Changes to a minibinder against NAD(P)H dehydrogenase subunit J

Target, NAD(P)H dehydrogenase subunit J from Chloroflexota: MAEAHSPRPHGAAETKSALSEKAQAFQSLAKEAFSEFSPEVGASLDLVQVTVAPDKLVPLCRKAKEDPRLDFKLILLLTAVDYKDRFQIVYHLQSLSHEWTLVVKTDLPYDNPRVPSVSSVWRGADWYEREMHELFGIVFEGHPNLVPLLLWEGFEGYPGRKSYPFYDYQEW

Starting binder, 69 residues: MKEELKKRIIKRAEEINVEFKGEQFDRLLPYYIKLGKKLGLSDEEAEEYLLYKYAVIFQNTGIDIDEVF

The predicted pose of the binder on its target:
């Protein structure tokens, strides 16, 4: 079924976005450093962004953490975006030593959304992945324990999805 | 009750300089309030976690939730 959202001329479709000189230098480094993973490198407003296939995600993340020129030791946030015809996982990574933020994105099919877990790279991802699994039904392959945070065993459906029905009093 | 929660979200978004229009936030807030209660958090603490999570994403990625949700 086709998505019915409005087209938007918003954001970072072009490499000529609002990147500072420092962020432009980082973007150039990212193109070189991540080239083996065949990423799409761009920008999301003032932040450098890379999009990578799911099977290249963990190697890219590991290099982002371990390469001293990058040094992304902190995962700030992990979330899923429901585009109705696919999911996109968005990772916000922080290099404190270089004062850079990196946005990593990977797209998943809606019907069978699977992605390798990055919990082996950052232990802080563990809880975020459980949260996304419970809300959206995304499978994080290799995650040590994808047990629910809140919902009970046998709960039907994934309440984070746009297709899931909500009523004002469901949670009370 | 929902209006008071929205005022808090708007206030927090203004403090971190983010414009917040999130339908997705409204859909997820009840889940995070219930999860927060299970974890011993007040409604306000649970709300701040969700606000922080979404405001950071929306401020720093150029993803406008109204464009994608």
């Amino acid at each position: 079924m086709a998505e019915a959202h409005s087209p938007r001329p918003h954001g970072a479709a072009e490499t000529k976005s609002a990147l500072s000189e420092k962020a432009q230098a980082f973007q150039s480094l990212a193109k070189e450093a991540f080239s083996e993973f065949s990423p799409e490198v761009g920008a999301s407003l003032d932040l450098v962004q890379v999009t990578v296939a799911p099977d290249k995600l963990v190697p890219l993340c590991r290099k982002a953490k371990e390469d001293p020129r990058l040094d992304f030791k902190l995962i700030l946030l992990l979330t899923a975006v429901d585009y109705k015809d696919r999911f996109q996982i968005v990772y916000h990574l922080q290099s404190l030593s270089h004062e850079w933020t990196l946005v990593v994105k990977t797209d998943l099919p809606y019907d069978n959304p699977r992605v390798p877990s990055v919990s082996s790279v950052w232990r802080g991802a563990d809880w975020y992945e459980r949260e996304m699994h419970e809300l959206f039904g995304i499978v994080f392959e290799g995650h040590p324990n994808l047990v629910p945070l809140l919902l009970w065993e046998g709960f039907e459906g994934y309440p984070g999805r746009k297709s899931y029905p909500f009523y004002d009093y469901q949670e009370w | 009750m929902k209006e008071e929660l929205k005022k808090r979200i708007i206030k927090r978004a203004e403090e971190i300089n983010v414009e917040f229009k999130g339908e997705q936030f409204d859909r997820l807030l009840p889940y995070y309030i219930k999860l927060g209660k299970k974890l011993g958090l007040s409604d306000e603490e649970a709300e701040e976690y969700l606000l922080y999570k979404y405001a950071v994403i929306f401020q720093n990625t150029g993803i406008d939730i109204d464009e994608v949700f």

The target site spans a strand surface (L77, T79, Q88, V90, H92), a helical stretch mixing hydrophobic and acidic side chains (W127, Y128, E131, E134, L135), and loops carrying S44, Y83, L149, L150, P159 to K162, and W172. None of these binders has been made or assayed, so all structures and outcomes are computed. Each round alters the parent, meaning the best design so far.

Round 1 makes K37→M/K38→I/V56→Q/I57→S, and the variant's predicted affinity decreases. Binder helix 2 trades lysines for hydrophobic residues, while helix 3 trades hydrophobic residues for polar ones. Neither the starting binder nor the variant can be placed reliably on the target, so contacts offer no explanation.

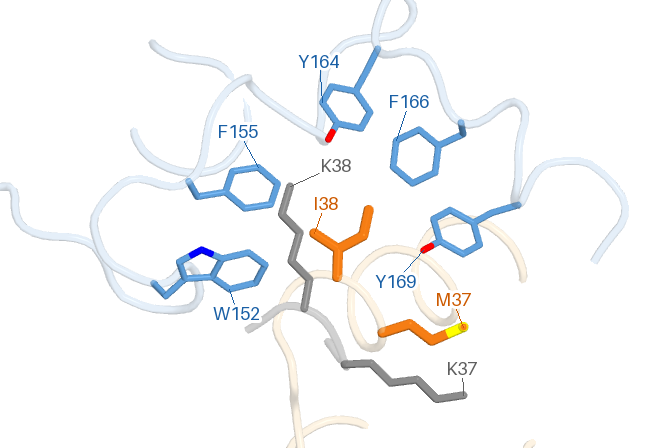
K38→I and K37→M near target W152, F155 and Y164, with the old binder laid onto the new pose, old side chains gray, new ones orange and target residues blue. Only one of the repeated predictions is pictured each time, with dashes for its possible hydrogen bonds; the text counts only contacts that most of the models share.

Round 2 is P30→V/L35→K/Y49→T/E67→K, and the computed call is weaker binding than the parent's. The changes fall in binder helix 2, helix 3 and the tail. The binding mode is still uncertain and no single change can be blamed. The starting sequence remains the parent.

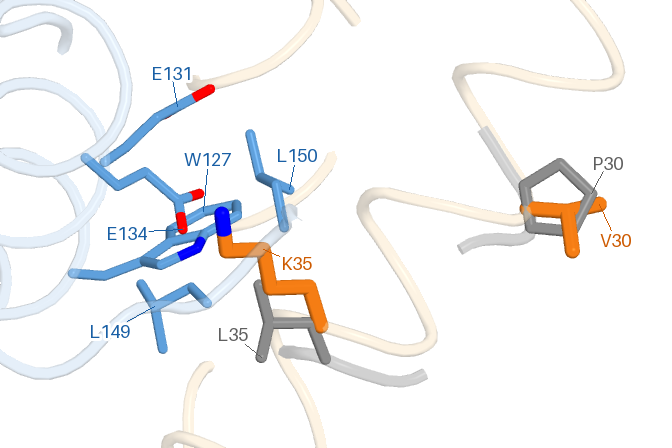
L35→K and P30→V near target W127, E131 and L150, with the old binder overlaid on the new pose.

In round 3, with K21→D in place, the binder is predicted to outbind the parent by a wide margin. A well-defined complex emerges, with D21, in the loop before binder helix 2, resting against target K162. Replacing a positive charge with a negative one plausibly turns repulsion from that lysine into attraction. D21 is carried forward.

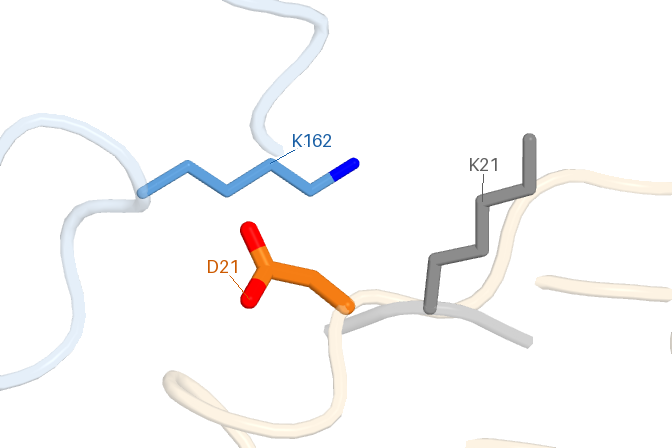
K21→D beside target K162, with the old binder overlaid on the new pose.

When round 4 introduces E23→S, the modelled complex is weaker. Neither residue at this helix 2 position keeps hold of the target. Nearby, binder D21 and Q24 leave target K162 as binder E19 moves onto it, and binder R27 loses its hydrogen bond to the target R161 backbone. The cost seems indirect, perhaps from removing an acid near a basic loop.

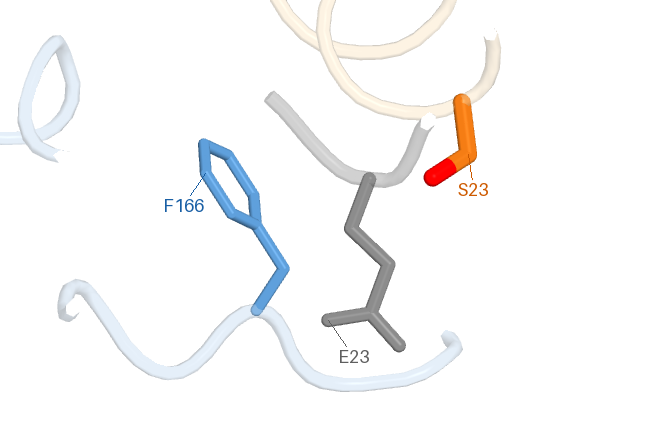
E23→S, shown with target F166.

What L35→I/L39→Y/Y52→F/V56→N does in round 5 is reduce predicted binding. On binder helix 2, I35 loses target W127, while Y39 keeps it and adds a hydrogen bond to the target L149 backbone. On helix 3, F52 adds target L76, but N56 gives up the valine's packing against target T79 and V90. A polar amide may suit that patch poorly, though its effect is not isolated.

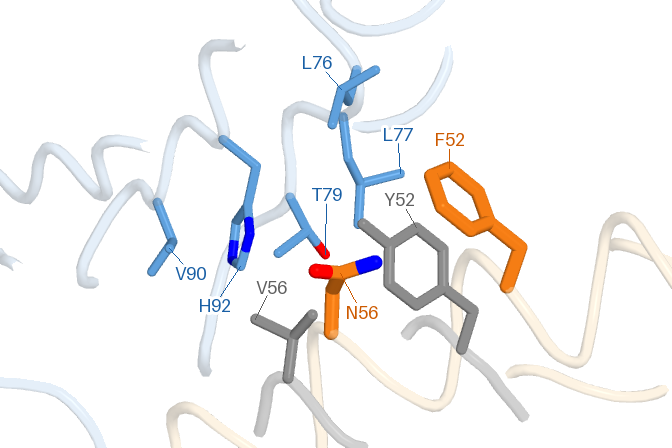
V56→N and Y52→F with target L76, L77, T79, V90 and H92.

Round 6 makes I9→V/L39→F/L41→F/D66→P, and predicted affinity increases. Binder F39 lies against target W127 as the leucine did, possibly offering the indole a broader surface. Binder V9 in helix 1 and F41 in a loop make no lasting target contact, and P66 only grazes target L45. Hydrogen bonds appear from binder K34 to the target W172 backbone and from binder Y52 to target H92. Credit belongs to the set, and all four are kept.

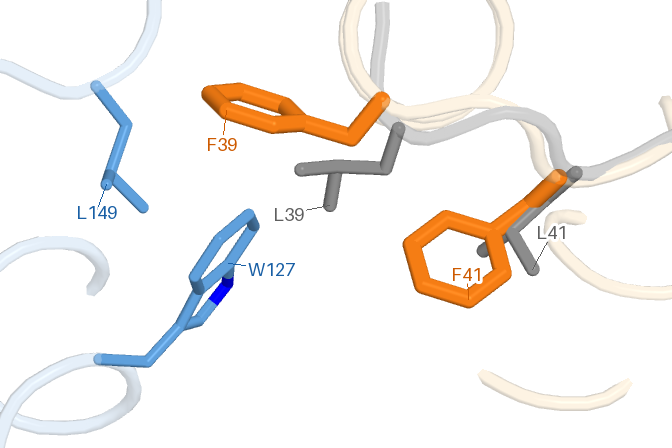
L39→F and L41→F with target W127 and L149.

Round 7 is Y32→K/L35→S/F39→L/V56→A, and the computed call is binding greatly weakened relative to the parent. Beforehand, binder Y32 hydrogen-bonds to target E131, binder L35 and F39 cover target W127, and binder V56 sits on the strands. Afterwards the binder has no dependable placement. Stripping so much nonpolar surface from both helices is the likely cause.

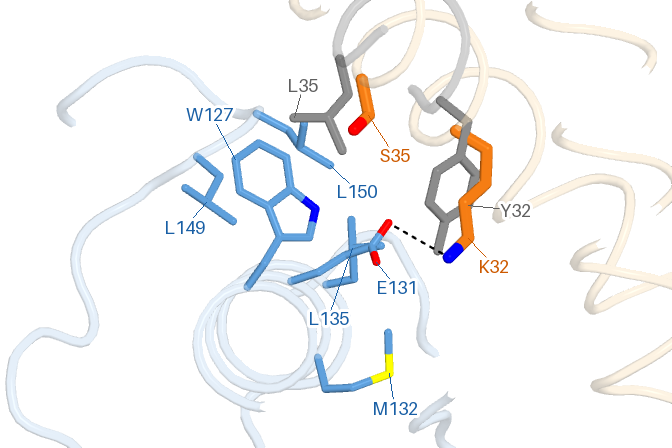
L35→S and Y32→K with target W127, E131, L135, L149 and L150.

In round 8, with E67→K in place, the modelled binder appears to outbind the parent. The tail glutamate only brushed target L45, and the lysine has no stable partner, so direct contact does not explain the gain. Elsewhere, binder K53 settles against target T79, and binder Q59 switches its hydrogen bonding from target S44 to target Y83 and Q88. K67 is kept, although it belonged to a losing set on an earlier parent in round 2.

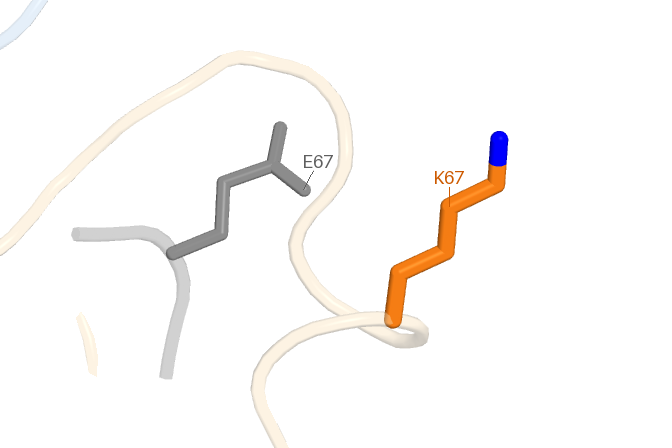
E67→K, with the old binder overlaid on the new pose and no target residue near enough to draw.

When round 9 introduces Y31→V, the predicted complex is far weaker. From helix 2, binder Y31 hydrogen-bonds to target E134 and nestles among target L135, L150 and W172. Valine hardly reaches the leucines, the binder shifts, and its K34 lets go of target W172. A short, branched side chain apparently cannot replace the ring and its hydroxyl.

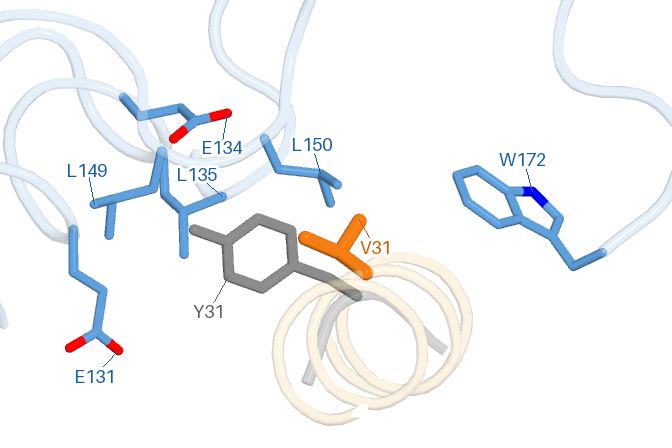
Y31→V with target E134, L135, L150 and W172.

What Y49→V does in round 10 is lower computed binding. Binder Y49, on helix 3, lies against target L77 and Y128 and hydrogen-bonds to target E131. Valine keeps none of this, probably because it is too short to span the target's strand and helix.

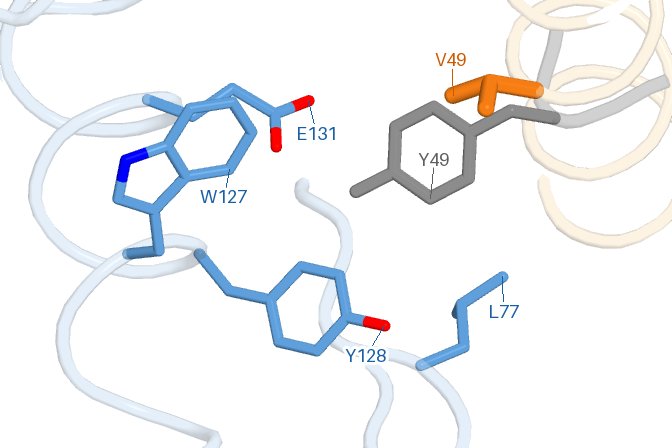
Y49→V with target L77, W127, Y128 and E131.

Round 11 makes V68→L, and the variant's predicted affinity falls. Neither side chain at this tail position engages the target consistently. Binder K53 shifts its packing from target T79 to L77, but the contacts give no clear reason for the loss.

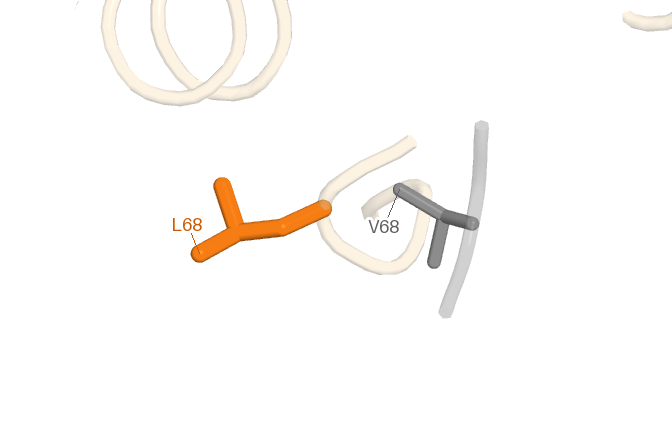
V68→L, with the old binder overlaid on the new pose and no target residue within drawing range.

Round 12 is D64→K, and the predicted call is weaker binding than the parent's. This loop position has no persistent target contact with either charge. Binder Y52 and K53 lose hydrogen bonds to target H92 and T79, while binder N60 gains them to target Q88 and K105. The cause is unclear, but the benefit of K67 does not extend to every added positive charge in the tail.

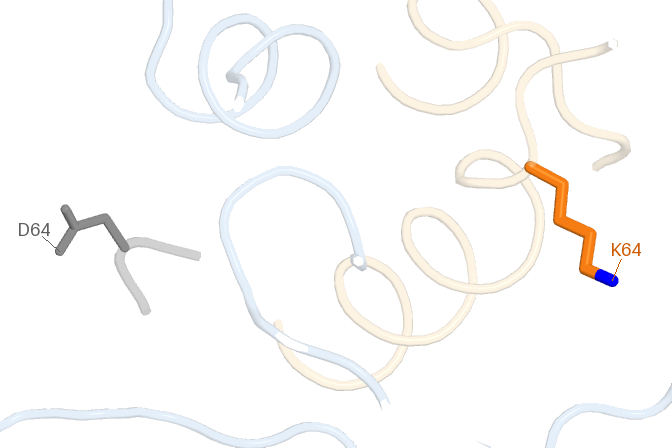
D64→K, with the old binder overlaid on the new pose and no target residue close enough to show.

In round 13, with Q59→F in place, the binder is expected to fall far short of the parent. The glutamine, in the loop after helix 3, hydrogen-bonds to target Y83 and Q88. Phenylalanine cannot do so and finds no steady packing in exchange. Binder R27 also loses its bonds to the target P159 and R161 backbone, so the damage may reach well beyond the changed position.

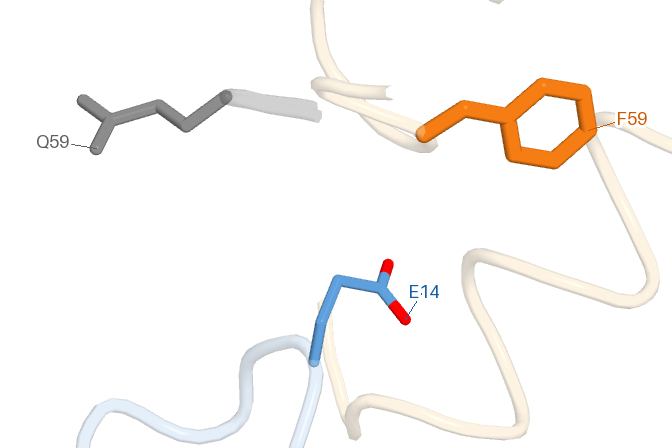
Q59→F with target E14, the old binder overlaid on the new pose.

When round 14 introduces Y49→R, the computed complex is weaker. Arginine could in principle pair with target E131, the tyrosine's hydrogen-bond partner, yet it only skims target W127. Together with the valine result, this suggests that length alone is not enough and that the aromatic ring's fit matters.

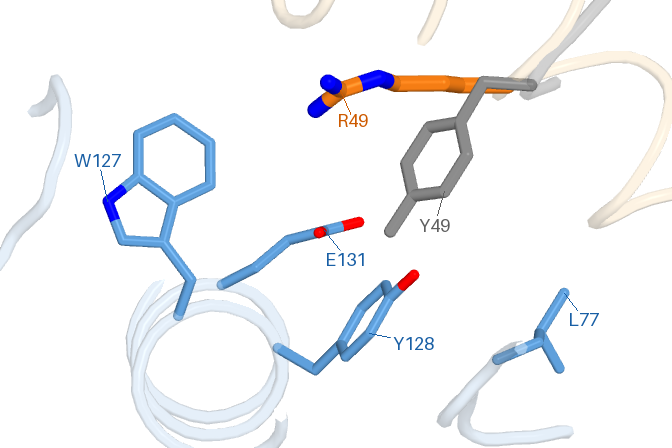
Y49→R with target L77, W127, Y128 and E131.

What Y31→F does in round 15 is sharply reduce predicted binding. The ring retains the tyrosine's packing and even adds target L151, but the hydrogen bond to target E134 is gone, and some binder contacts with the strands slip. Since only the hydroxyl is removed, its bond to the carboxylate looks important, which also fits the valine result.

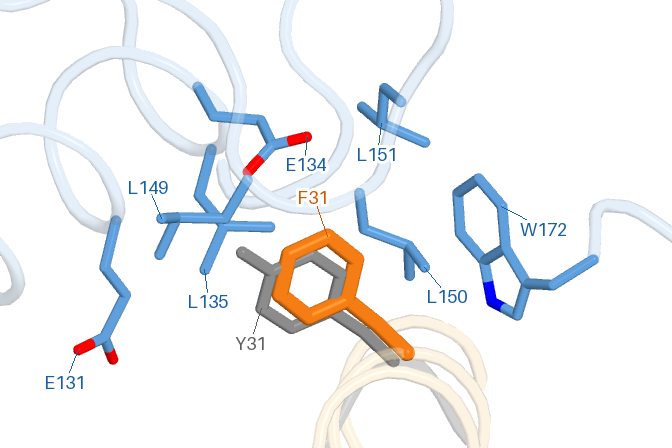
Y31→F with target E134, L135, L150, L151 and W172.

Round 16 makes Y52→Q, and predicted affinity is roughly maintained. The helix 3 tyrosine contacts target L77 and H92, whereas glutamine just brushes the leucine. Binder K53 and V56 take up packing on those residues, which may compensate. Binder Q59 loses its hydrogen bonds here at little net cost, so their loss alone probably does not explain round 13. The parent keeps Y52.

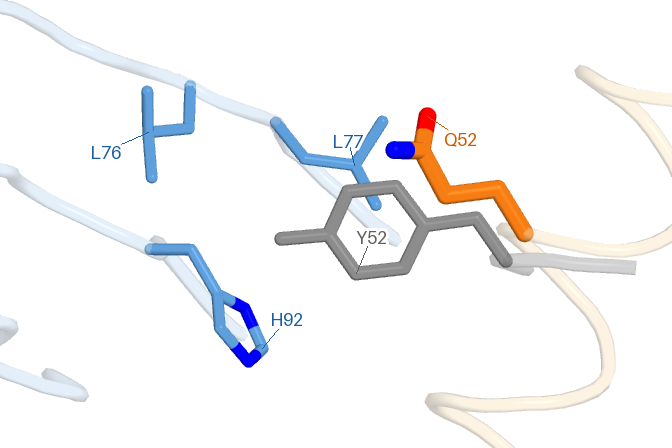
Y52→Q with target L76, L77 and H92.

Round 17 is L35→F, and the computed call is much weaker binding than the parent's. Both side chains touch target W127, L149 and L150, so the local partners do not explain the drop. Further along helix 2, binder Q24 leaves target K162 and binder R27 loses its bonds to the target P159 and R161 backbone. The larger ring may keep the helix from seating properly.

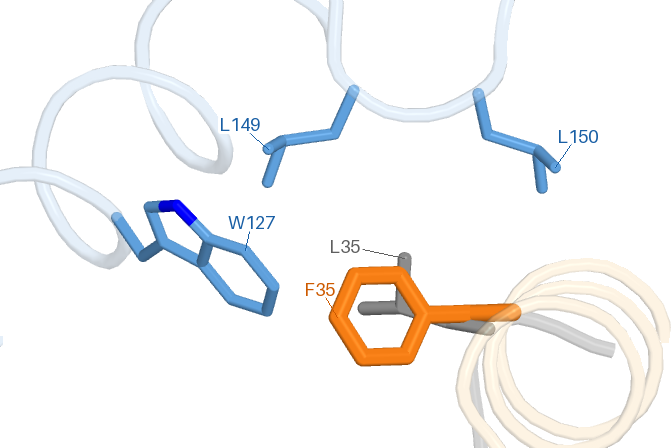
L35→F with target W127, L149 and L150.

In round 18, with Y32→L/K34→V/F39→Y/Q59→N in place, the binder is predicted to underperform the parent badly. In the parent, Y32 bonds to target E131, K34 to the target W172 backbone and Q59 to target Y83 and Q88, while F39 rests on target W127 and L149. The variant has no trustworthy binding mode. Lost hydrogen bonding may contribute, but the changes cannot be separated.

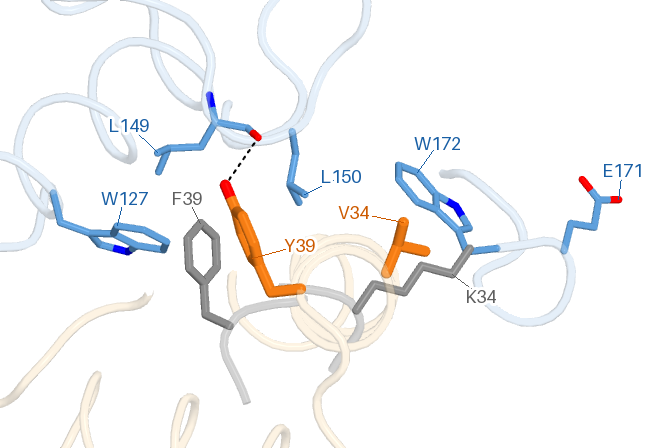
F39→Y and K34→V with target W127, L149, L150 and W172.

The best design overall is the round 8 binder, which carries I9→V/K21→D/L39→F/L41→F/D66→P/E67→K. Its interface is modelled with confidence, and it is predicted to bind far better than the start.

Final sequence: MKEELKKRVIKRAEEINVEFDGEQFDRLLPYYIKLGKKFGFSDEEAEEYLLYKYAVIFQNTGIDIPKVF

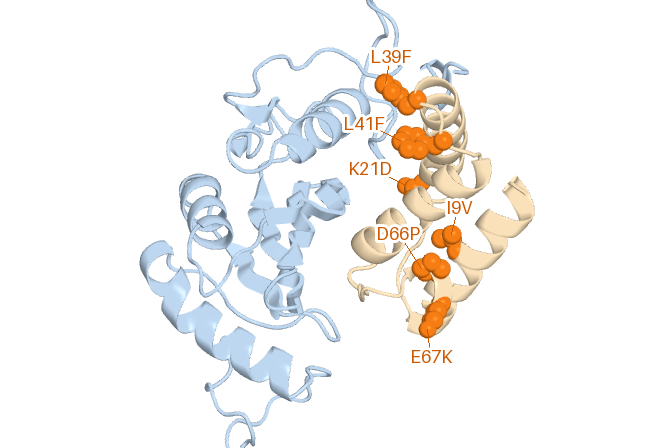
The whole final complex, with the target pale blue, the binder pale orange and side chains that differ from the start as orange spheres.

For this target, the predictions favor an acidic residue rather than lysine at binder position 21, facing target K162. They favor tyrosines that both pack and hydrogen-bond to the target's helical glutamates: binder Y31 for target E134, and binder Y49 for target E131. Binder Y32 plays a similar part, though it is never changed alone. The hydrophobic patch around target W127 and L149 is best served by binder L35, with F39 supported only as part of a set.

The favored models also keep binder R27 bonded to the target's loop backbone, a small hydrophobic V56 on the strands, glutamine at binder position 59, and lysine at 67, which seems to act indirectly. Binder position 52 tolerates glutamine. The predictions argue against removing the hydroxyl at binder position 31, placing phenylalanine at 35 or 59, replacing the ring at 49, or assuming that positions without steady contacts, such as 23, 64 and 68, are free to change.